Q: The target is a DUF4145 domain-containing protein from Lactobacillales.

Target sequence: MGLDEIAGVGYRKSIEFLIKSYVIREHPDKKDQVESMFLGNVIKDDLTDIPRVQSLAQAAVWIGNDETHFTRIHDDKDIRDMKSFLEAAALFISANLKADEAAEFTASPES

Starting binder: SRIERQISVQVKAIRDDEDINLFDLIELMVKLAANGEEYESKFPVVFKRAKELGISFDDLKEQLKFQSKNSVYSEKERKGARKAIKIVEKNQ

Modelled complex:
């Protein structure tokens, strides 16, 4: 088993955790729904308000699927590109969460 | 129950959605196998969709074997993958 195949599985689990956790944090009422959905549907349906993260997550998932060669759509990308898109998505999400913290801080009369 | 809802949502997606991939099929099979023998009757939905997508029983088993051994997956997921392999083999 190649190192790229092992890394690709790890990145796919990371994408799923990252995306589903973010959506649930932003919309706690959707927890059961999001946990029930396939990751691709969560990306499609629940990231429409942040399309750059949606695009990054979708790109990473497509590369992960192509590593198995069963549903080849984007064969000019590899595991390094998957990692890059995942890292960019994680940075965007981290920045949004920090901005939420700042907004809560500046809105609190006792902060 | 919560697991029944999760299975119902994913079965509908497997039947109806155009962008289903190998990992979606595997996720549902592992979930069906891990949560009770009563869900085995839903495996034909996966097999029908796999055929439509050109995904063979050998393709399914290869990914299930990988998941059954990889520590990234939980023990429940690994056990489910092992059970799903047996179910696939019964239907070959």
């Amino acid at each position: 088993m190649g190192l790229d195949e092992i890394a690709g599985v790890g990145y796919r689990k990371s994408i799923e955790f990252l995306i589903k956790s973010y959506v649930i944090r932003e919309h706690p009422d959707k927890k059961d729904q999001v946990e029930s959905m396939f990751l691709g549907n969560v990306i499609k349906d629940d990231l429409t308000d942040i399309p750059r993260v949606q695009s990054l997550a979708q790109a990473a998932v497509w590369i992960g699927n192509d590593e198995t060669h069963f549903t080849r759509i984007h064969d000019d990308k590899d595991i390094r590109d998957m990692k890059s898109f995942l890292e960019a998505a994680a940075l965007f999400i981290s920045a949004n969460l920090k901005a939420d913290e700042a907004a809560e801080f500046t809105a609190s009369p006792e902060s | 129950s919560r697991i029944e809802r999760q299975i119902s949502v994913q079965v509908k997606a497997i039947r109806d959605d155009e962008d289903i991939n190998l990992f979606d099929l595997i996720e549902l099979m592992v979930k069906l196998a891990a949560n009770g023998e009563e869900y085995e009757s839903k495996f034909p939905v996966v097999f029908k969709r796999a055929k439509e997508l050109g995904i063979s029983f050998d393709d399914l088993k290869e990914q299930l074997k990988f998941q059954s051994k990889n520590s990234v997956y939980s023990e429940k997921e690994r056990k489910g993958a092992r059970k799903a392999i047996k179910i696939v083999e019964k239907n070959q």

A: All structures and effects here come from comparing computed models of the complex, and none is measured.

Q: What does L22W/D24M do? In the binder's second helix, L22 has no steady target contact and D24 packs against target F38.

A: It is predicted to be strongly deleterious, leaving no reliable binding pose. Added bulk or the lost charge could be responsible, but the two mutations cannot be separated.

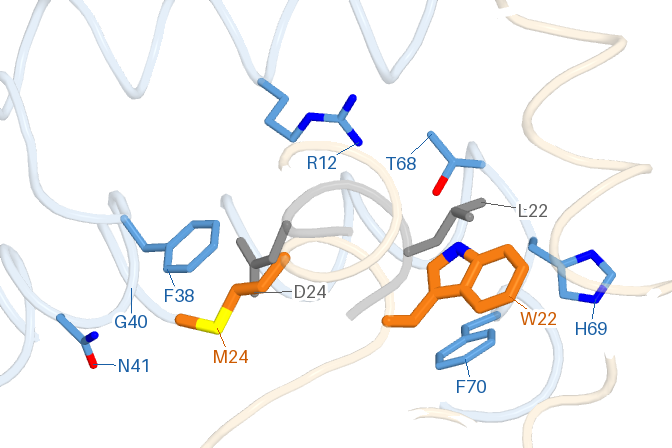
L22W/D24M near target R12, F38 and F70, with old side chains gray, new ones orange and target residues blue. In every panel, a dashed line is a polar contact in that particular model; the discussion ignores those that don't recur across predictions.

Q: And F66K/Q67Y, in binder helix 4? F66 rests on target M1 and V9, while Q67 makes no lasting contact.

A: This candidate is predicted to be deleterious. K66 only grazes target T68, and Y67 finds no partner. Binder F23 gains packing on target G64 and binder D24 a salt bridge to target R12, but these apparently do not offset the pair's cost.

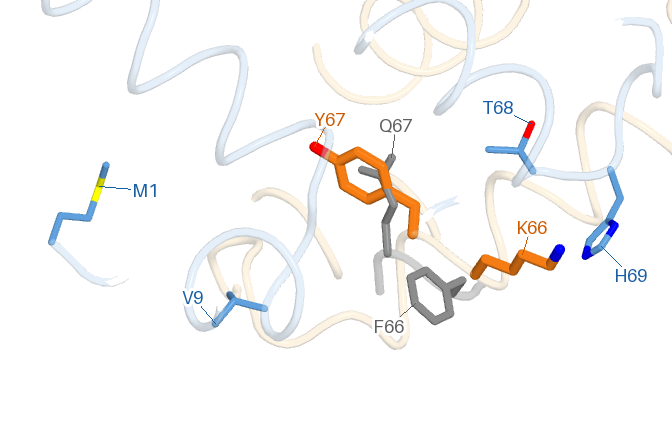
F66K/Q67Y beside target M1, V9 and T68.

Q: How about Q6Y/D17K/D19Q? Binder Q6, in helix 1, touches target S36. In the following loop, D17 hydrogen-bonds to target N41 and D19 forms a salt bridge with target K44.

A: The predicted effect is severely deleterious, and the binder has no dependable placement. Replacing two acids and putting a lysine near target K44 may make the loop a poor electrostatic match.

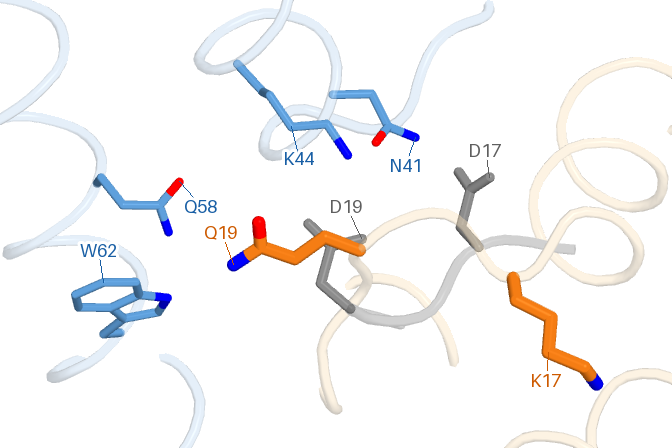
D17K and D19Q with target N41 and K44.

Q: What about N21D/F66K? Binder N21, just before helix 2, brushes target N65, and F66 lies against target M1 and V9.

A: The pair is predicted to be beneficial and becomes the running best. D21 forms a salt bridge with target R12 and both hydrogen-bonds to and packs against target N65. Binder D24 also pairs with R12, while K66 has no steady contact. Two acids around one arginine plausibly explain the gain, though N21D is not seen alone.

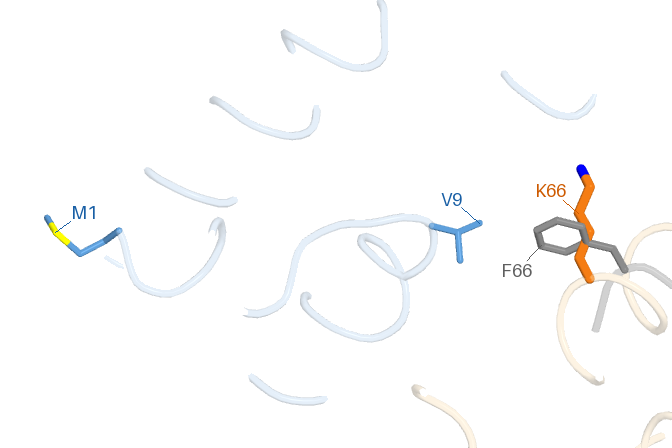
F66K next to target M1 and V9.

Q: On that background, what does F23L/Y73F do? Binder F23, in helix 2, packs against target R12, N65 and T68, and loop residue Y73 against target K13.

A: It is predicted to be neutral, so it is not kept. L23 holds R12 and T68 but loses N65, and F73 touches target V9 as well as K13. Packing appears on target M1, M37 and F70, while binder D21 loses its salt bridge. Gains and losses may cancel.

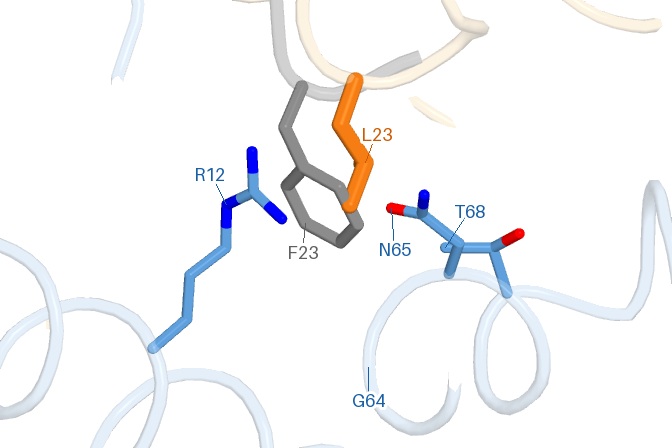
F23L among target R12, N65 and T68.

Q: And F23Y/E62R/Y73F? Binder F23 and Y73 start from those same contacts, and E62, in helix 4, has no regular partner.

A: These mutations are predicted to be beneficial, and all three enter the running best. Y23 keeps target R12, N65 and T68, F73 covers target V9 and K13, and R62 makes no steady contact. Retaining a ring at 23 may help, but the contacts do not reveal which mutation matters.

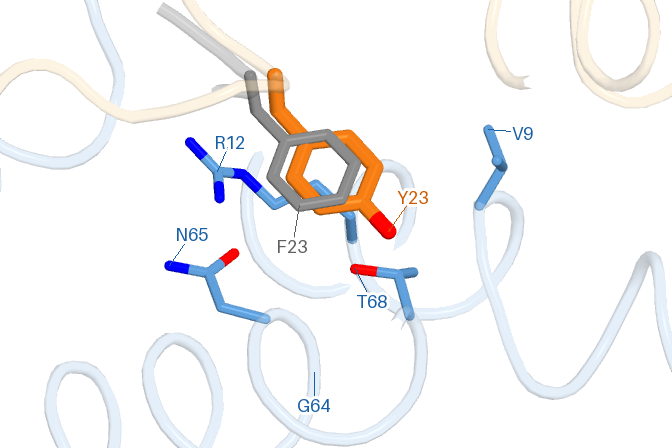
F23Y with target R12, N65 and T68.

Q: What happens with R2H/R5Y/D17L? In binder helix 1, R2 pairs with target E35, close to the like-charged K31, and R5 pairs with target D32. Binder D17 hydrogen-bonds to target N41.

A: No credible pose emerges, and the candidate is predicted to be highly deleterious. Giving up three polar interactions together is a likely cause.

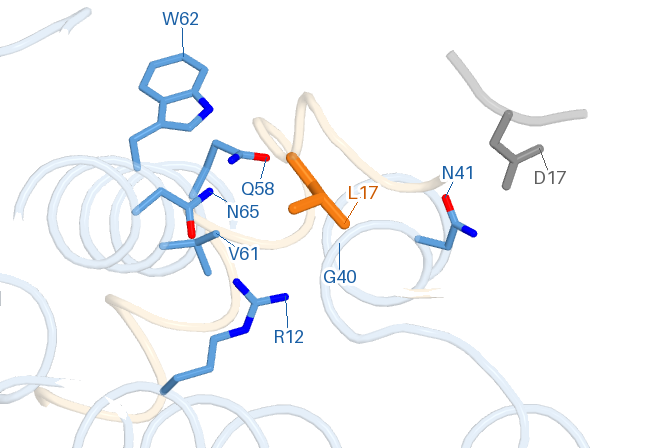
D17L near target N41, with the variant overlaid on the earlier pose.

Q: What of D21T/K83E? Binder D21 bonds to target R12 and N65, whereas K83, in helix 5, has no stable contact.

A: This is predicted to be strongly deleterious, with no trustworthy pose. Threonine cannot form the salt bridge to R12, which seems the simplest explanation, although the charge reversal at 83 may contribute.

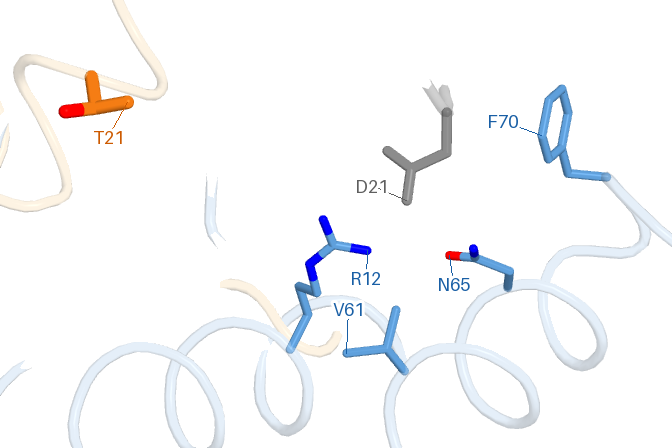
D21T near target R12 and N65, overlaid on the earlier pose.

Q: And I14L/D21L? Binder I14, in helix 1, leans on target F38, and D21 engages target R12 and N65.

A: The pair is predicted to be very deleterious. The binder adopts a different pose, with L14 off the target and L21 against target Y11, R12 and G64. Hydrophobic packing there seems a poor substitute for the aspartate's bonds and the F38 contact.

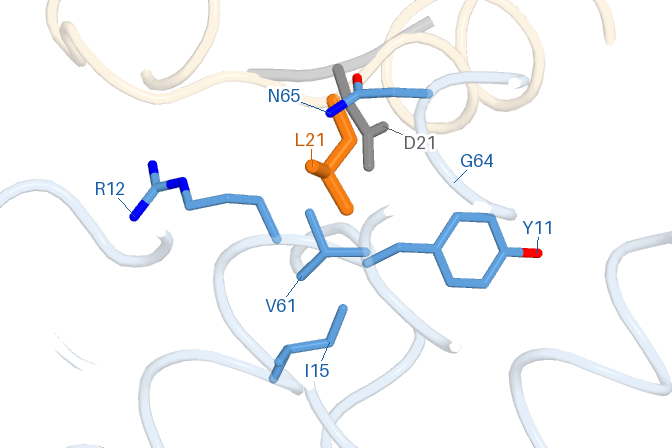
D21L by target Y11, R12 and G64, with the old binder overlaid on the new pose.

Q: How does Q10R/D17E/D19Q fare? Binder Q10, in helix 1, hydrogen-bonds to the backbone of target S36 and packs on F38. Binder D17 and D19 hold target N41 and K44.

A: A large deleterious effect is predicted, and the pose shifts. R10 keeps F38 and bonds to the backbone of target E35, S36 and M37, but sits near positively charged K20. E17 and Q19 both lose contact. Repulsion and a detached loop probably outweigh the added hydrogen bonds.

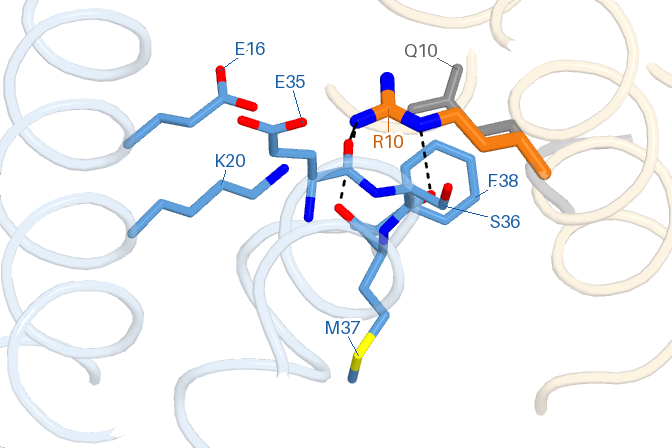
Q10R beside target K20, E35, S36, M37 and F38.

Q: What about Y23R/F73L? Binder Y23 lies against target R12, N65 and T68, and F73 against target V9 and K13.

A: It is predicted to be severely deleterious, and no convincing pose remains. Since leucine at 23 is tolerated in an earlier candidate, a positive charge beside target R12 is more suspect than the missing ring. F73L could add to the damage.

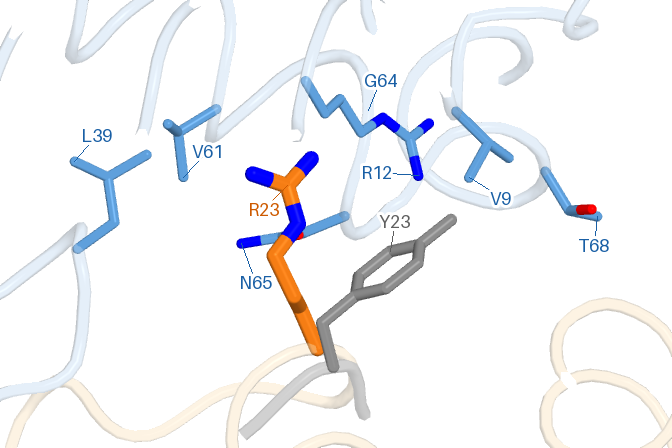
Y23R near target R12, N65 and T68.

Q: And D21Y/L28N/N70E? Binder D21 bonds to target R12 and N65. Binder L28, in helix 2, skims target F38, and loop residue N70 skims target V9 and G10.

A: Together they are predicted to be highly deleterious, leaving the pose uncertain. Losing the acid at 21 again fits the result, though a polar residue at 28 might also unsettle the binder's fold.

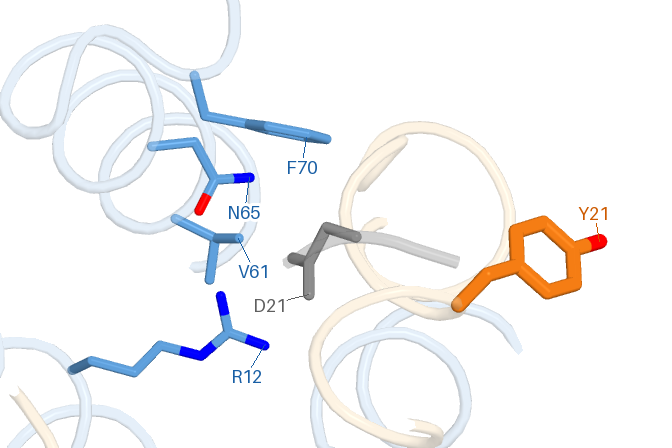
D21Y near target R12 and N65, overlaid on the earlier pose.

Q: What does V9L/D19W do? The binder's V9, in helix 1, packs against target S36, and its D19 pairs with target K44.

A: This pair is predicted to be strongly deleterious. L9 hardly reaches S36, and W19 only brushes K44. The larger side chains seem to fit less well, and tryptophan cannot supply the salt bridge.

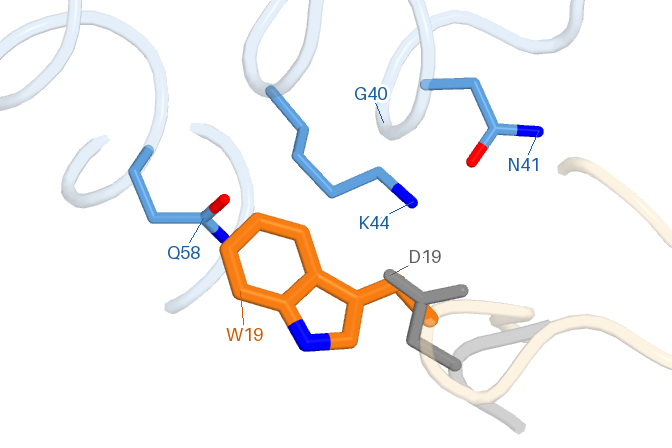
D19W beside target N41 and K44.

Q: How about D19E/D21N/D24W? Binder D19 pairs with target K44, D21 bonds to target R12 and N65, and D24 pairs with R12 while touching target F38.

A: The prediction is a severely deleterious change, without a reliable pose. Both acidic partners of R12 disappear. The starting binder has a pose with N21, so the bulky tryptophan is a reasonable suspect.

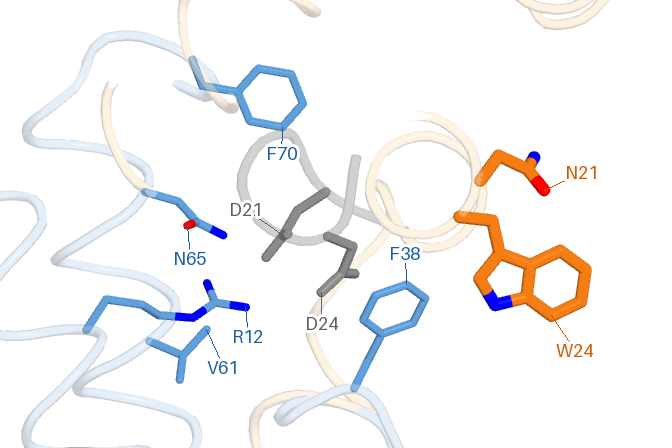
D21N and D24W near target R12, F38 and N65, overlaid on the earlier pose.

Q: And I20A/D24T? Binder I20, in the first loop, and D24 both touch target F38, and D24 also pairs with target R12.

A: It is predicted to be very deleterious. The pose shifts, A20 loses contact, and T24 keeps only F38. Binder D21 also loses R12, and binder R2 loses target E35. New contacts, including binder K66 with target D66, do not compensate, suggesting that the grip around F38 and R12 positions the binder.

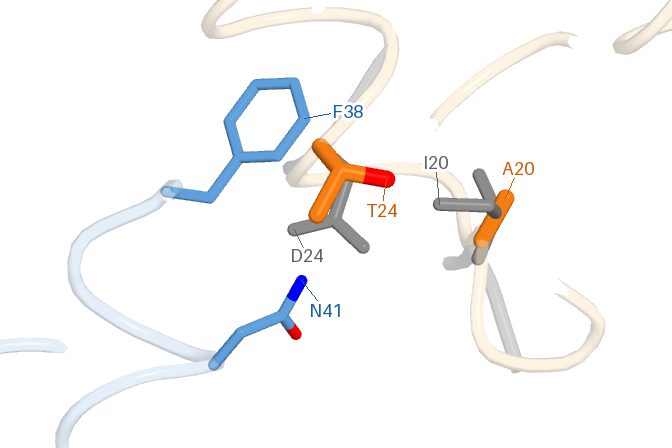
I20A/D24T near target F38 and N41, with the old binder overlaid on the new pose.

Q: What about R5K/Q63H? Binder R5 pairs with target D32, and Q63, in helix 4, lightly touches target V9 and T68.

A: These mutations are predicted to be neutral and are not carried forward. K5 has no steady contact, and H63 just grazes T68. The salt bridge to D32 therefore looks dispensable.

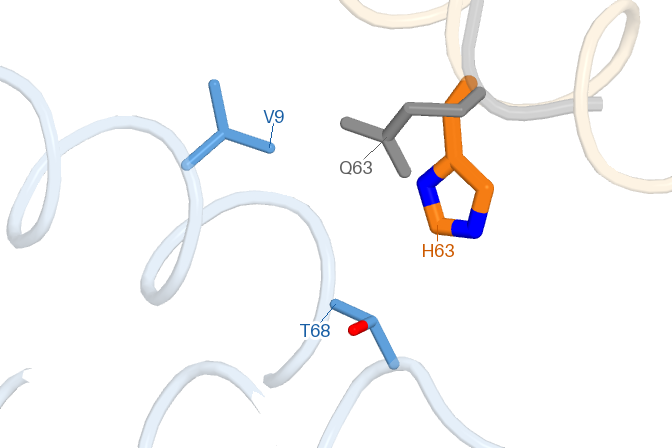
Q63H next to target V9 and T68.

Q: And Y23F/Q63S/F73M? Binder Y23 packs against target R12, N65 and T68, Q63 skims target V9 and T68, and F73 covers target V9 and K13.

A: The candidate is predicted to be deleterious. F23 retains the same partners, but S63 loses contact and M73 keeps only K13. Thinner coverage of target V9 may be the cost, though the missing hydroxyl at 23 could matter too.

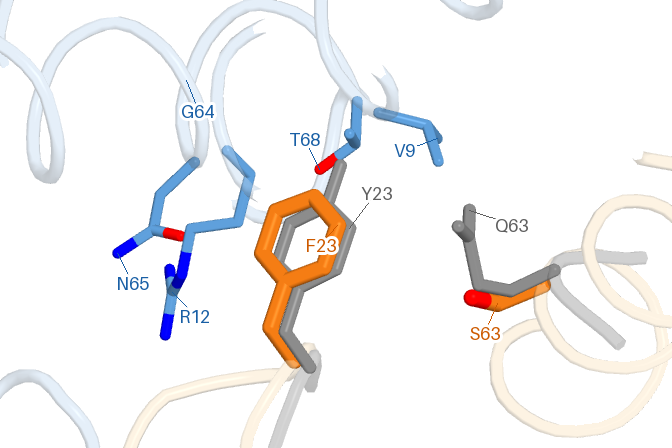
Y23F and Q63S with target V9, R12, N65 and T68.

Q: What does N70M/V72I do? In the loop after binder helix 4, N70 brushes target V9 and G10, and V72 rests on target K13.

A: It is predicted to be beneficial, giving a new running best. M70 packs onto G10, and I72 stays on K13. Binder Y23 gains target G8 and V9 and a hydrogen bond to T68. Binder R2 no longer sits close to target K31, and binder D19 loses its bridge to K44. Larger nonpolar side chains probably fill the space over the glycine and along the lysine's hydrocarbon stem.

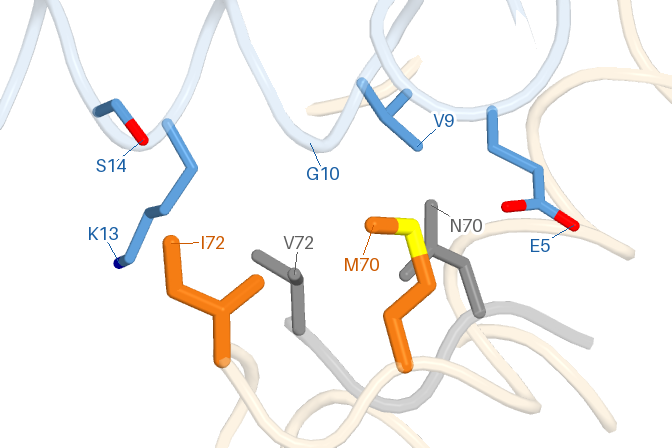
N70M/V72I by target V9, G10 and K13.

Q: How does Q10R/D24Y fare? Binder Q10 bonds to the backbone of target S36, D24 pairs with target R12, and both touch target F38.

A: This is predicted to be strongly deleterious, with no dependable pose. It may combine repulsion from target K20 with the loss of a partner for R12.

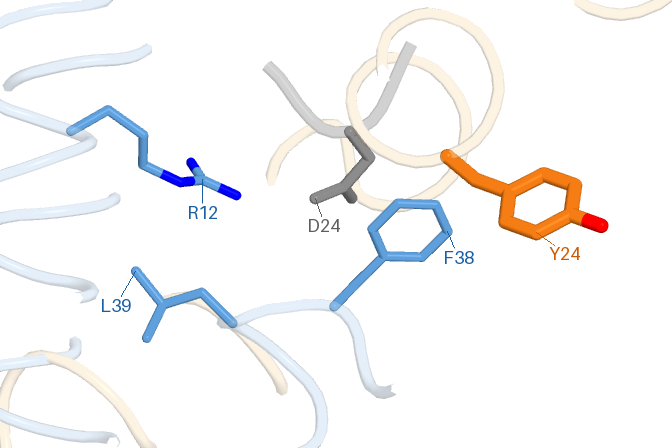
D24Y near target R12 and F38, overlaid on the earlier pose.

Q: Which design is best overall?

A: The one carrying N21D/F23Y/E62R/F66K/N70M/V72I/Y73F. It is predicted to be far better than the start, with a confidently modelled interface.

Its sequence: SRIERQISVQVKAIRDDEDIDLYDLIELMVKLAANGEEYESKFPVVFKRAKELGISFDDLKRQLKKQSKMSIFSEKERKGARKAIKIVEKNQ

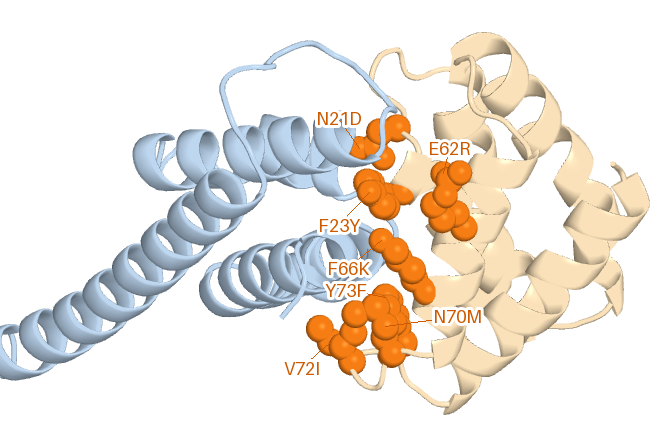
The final complex, with the target pale blue, the binder pale orange and side chains that differ from the start as orange spheres.

Q: What does this target want from a binder?

A: The predictions favor aspartates at binder 21 and 24 around target R12, with D21 also bonding to target N65. Every candidate that replaces either aspartate is strongly deleterious in the models, though always alongside other mutations. They also favor enclosing target F38 with binder Q10, A13, I14, I20, D24 and E27, while Q10 bonds to the S36 backbone and D17 to target N41.

Tyrosine suits binder 23, packing on target G8, V9 and R12 and hydrogen-bonding to T68. Nonpolar side chains suit binder 70, 72 and 73, over target V9, G10 and K13, whose charge is met by binder E77. In the final model, binder Q63 and K66 add hydrogen bonds to the target backbone, and binder L22, L53 and I55 pack against target F70.

The salt bridges from binder 5 and 19 appear less essential, since each can be lost without a predicted penalty overall. The predictions argue against positive residues at binder 10, 17 and 23, near the target's lysines and R12, against bulky or hydrophobic replacements for the aspartates at 21 and 24, and against trimming the side chains around target F38 and V9.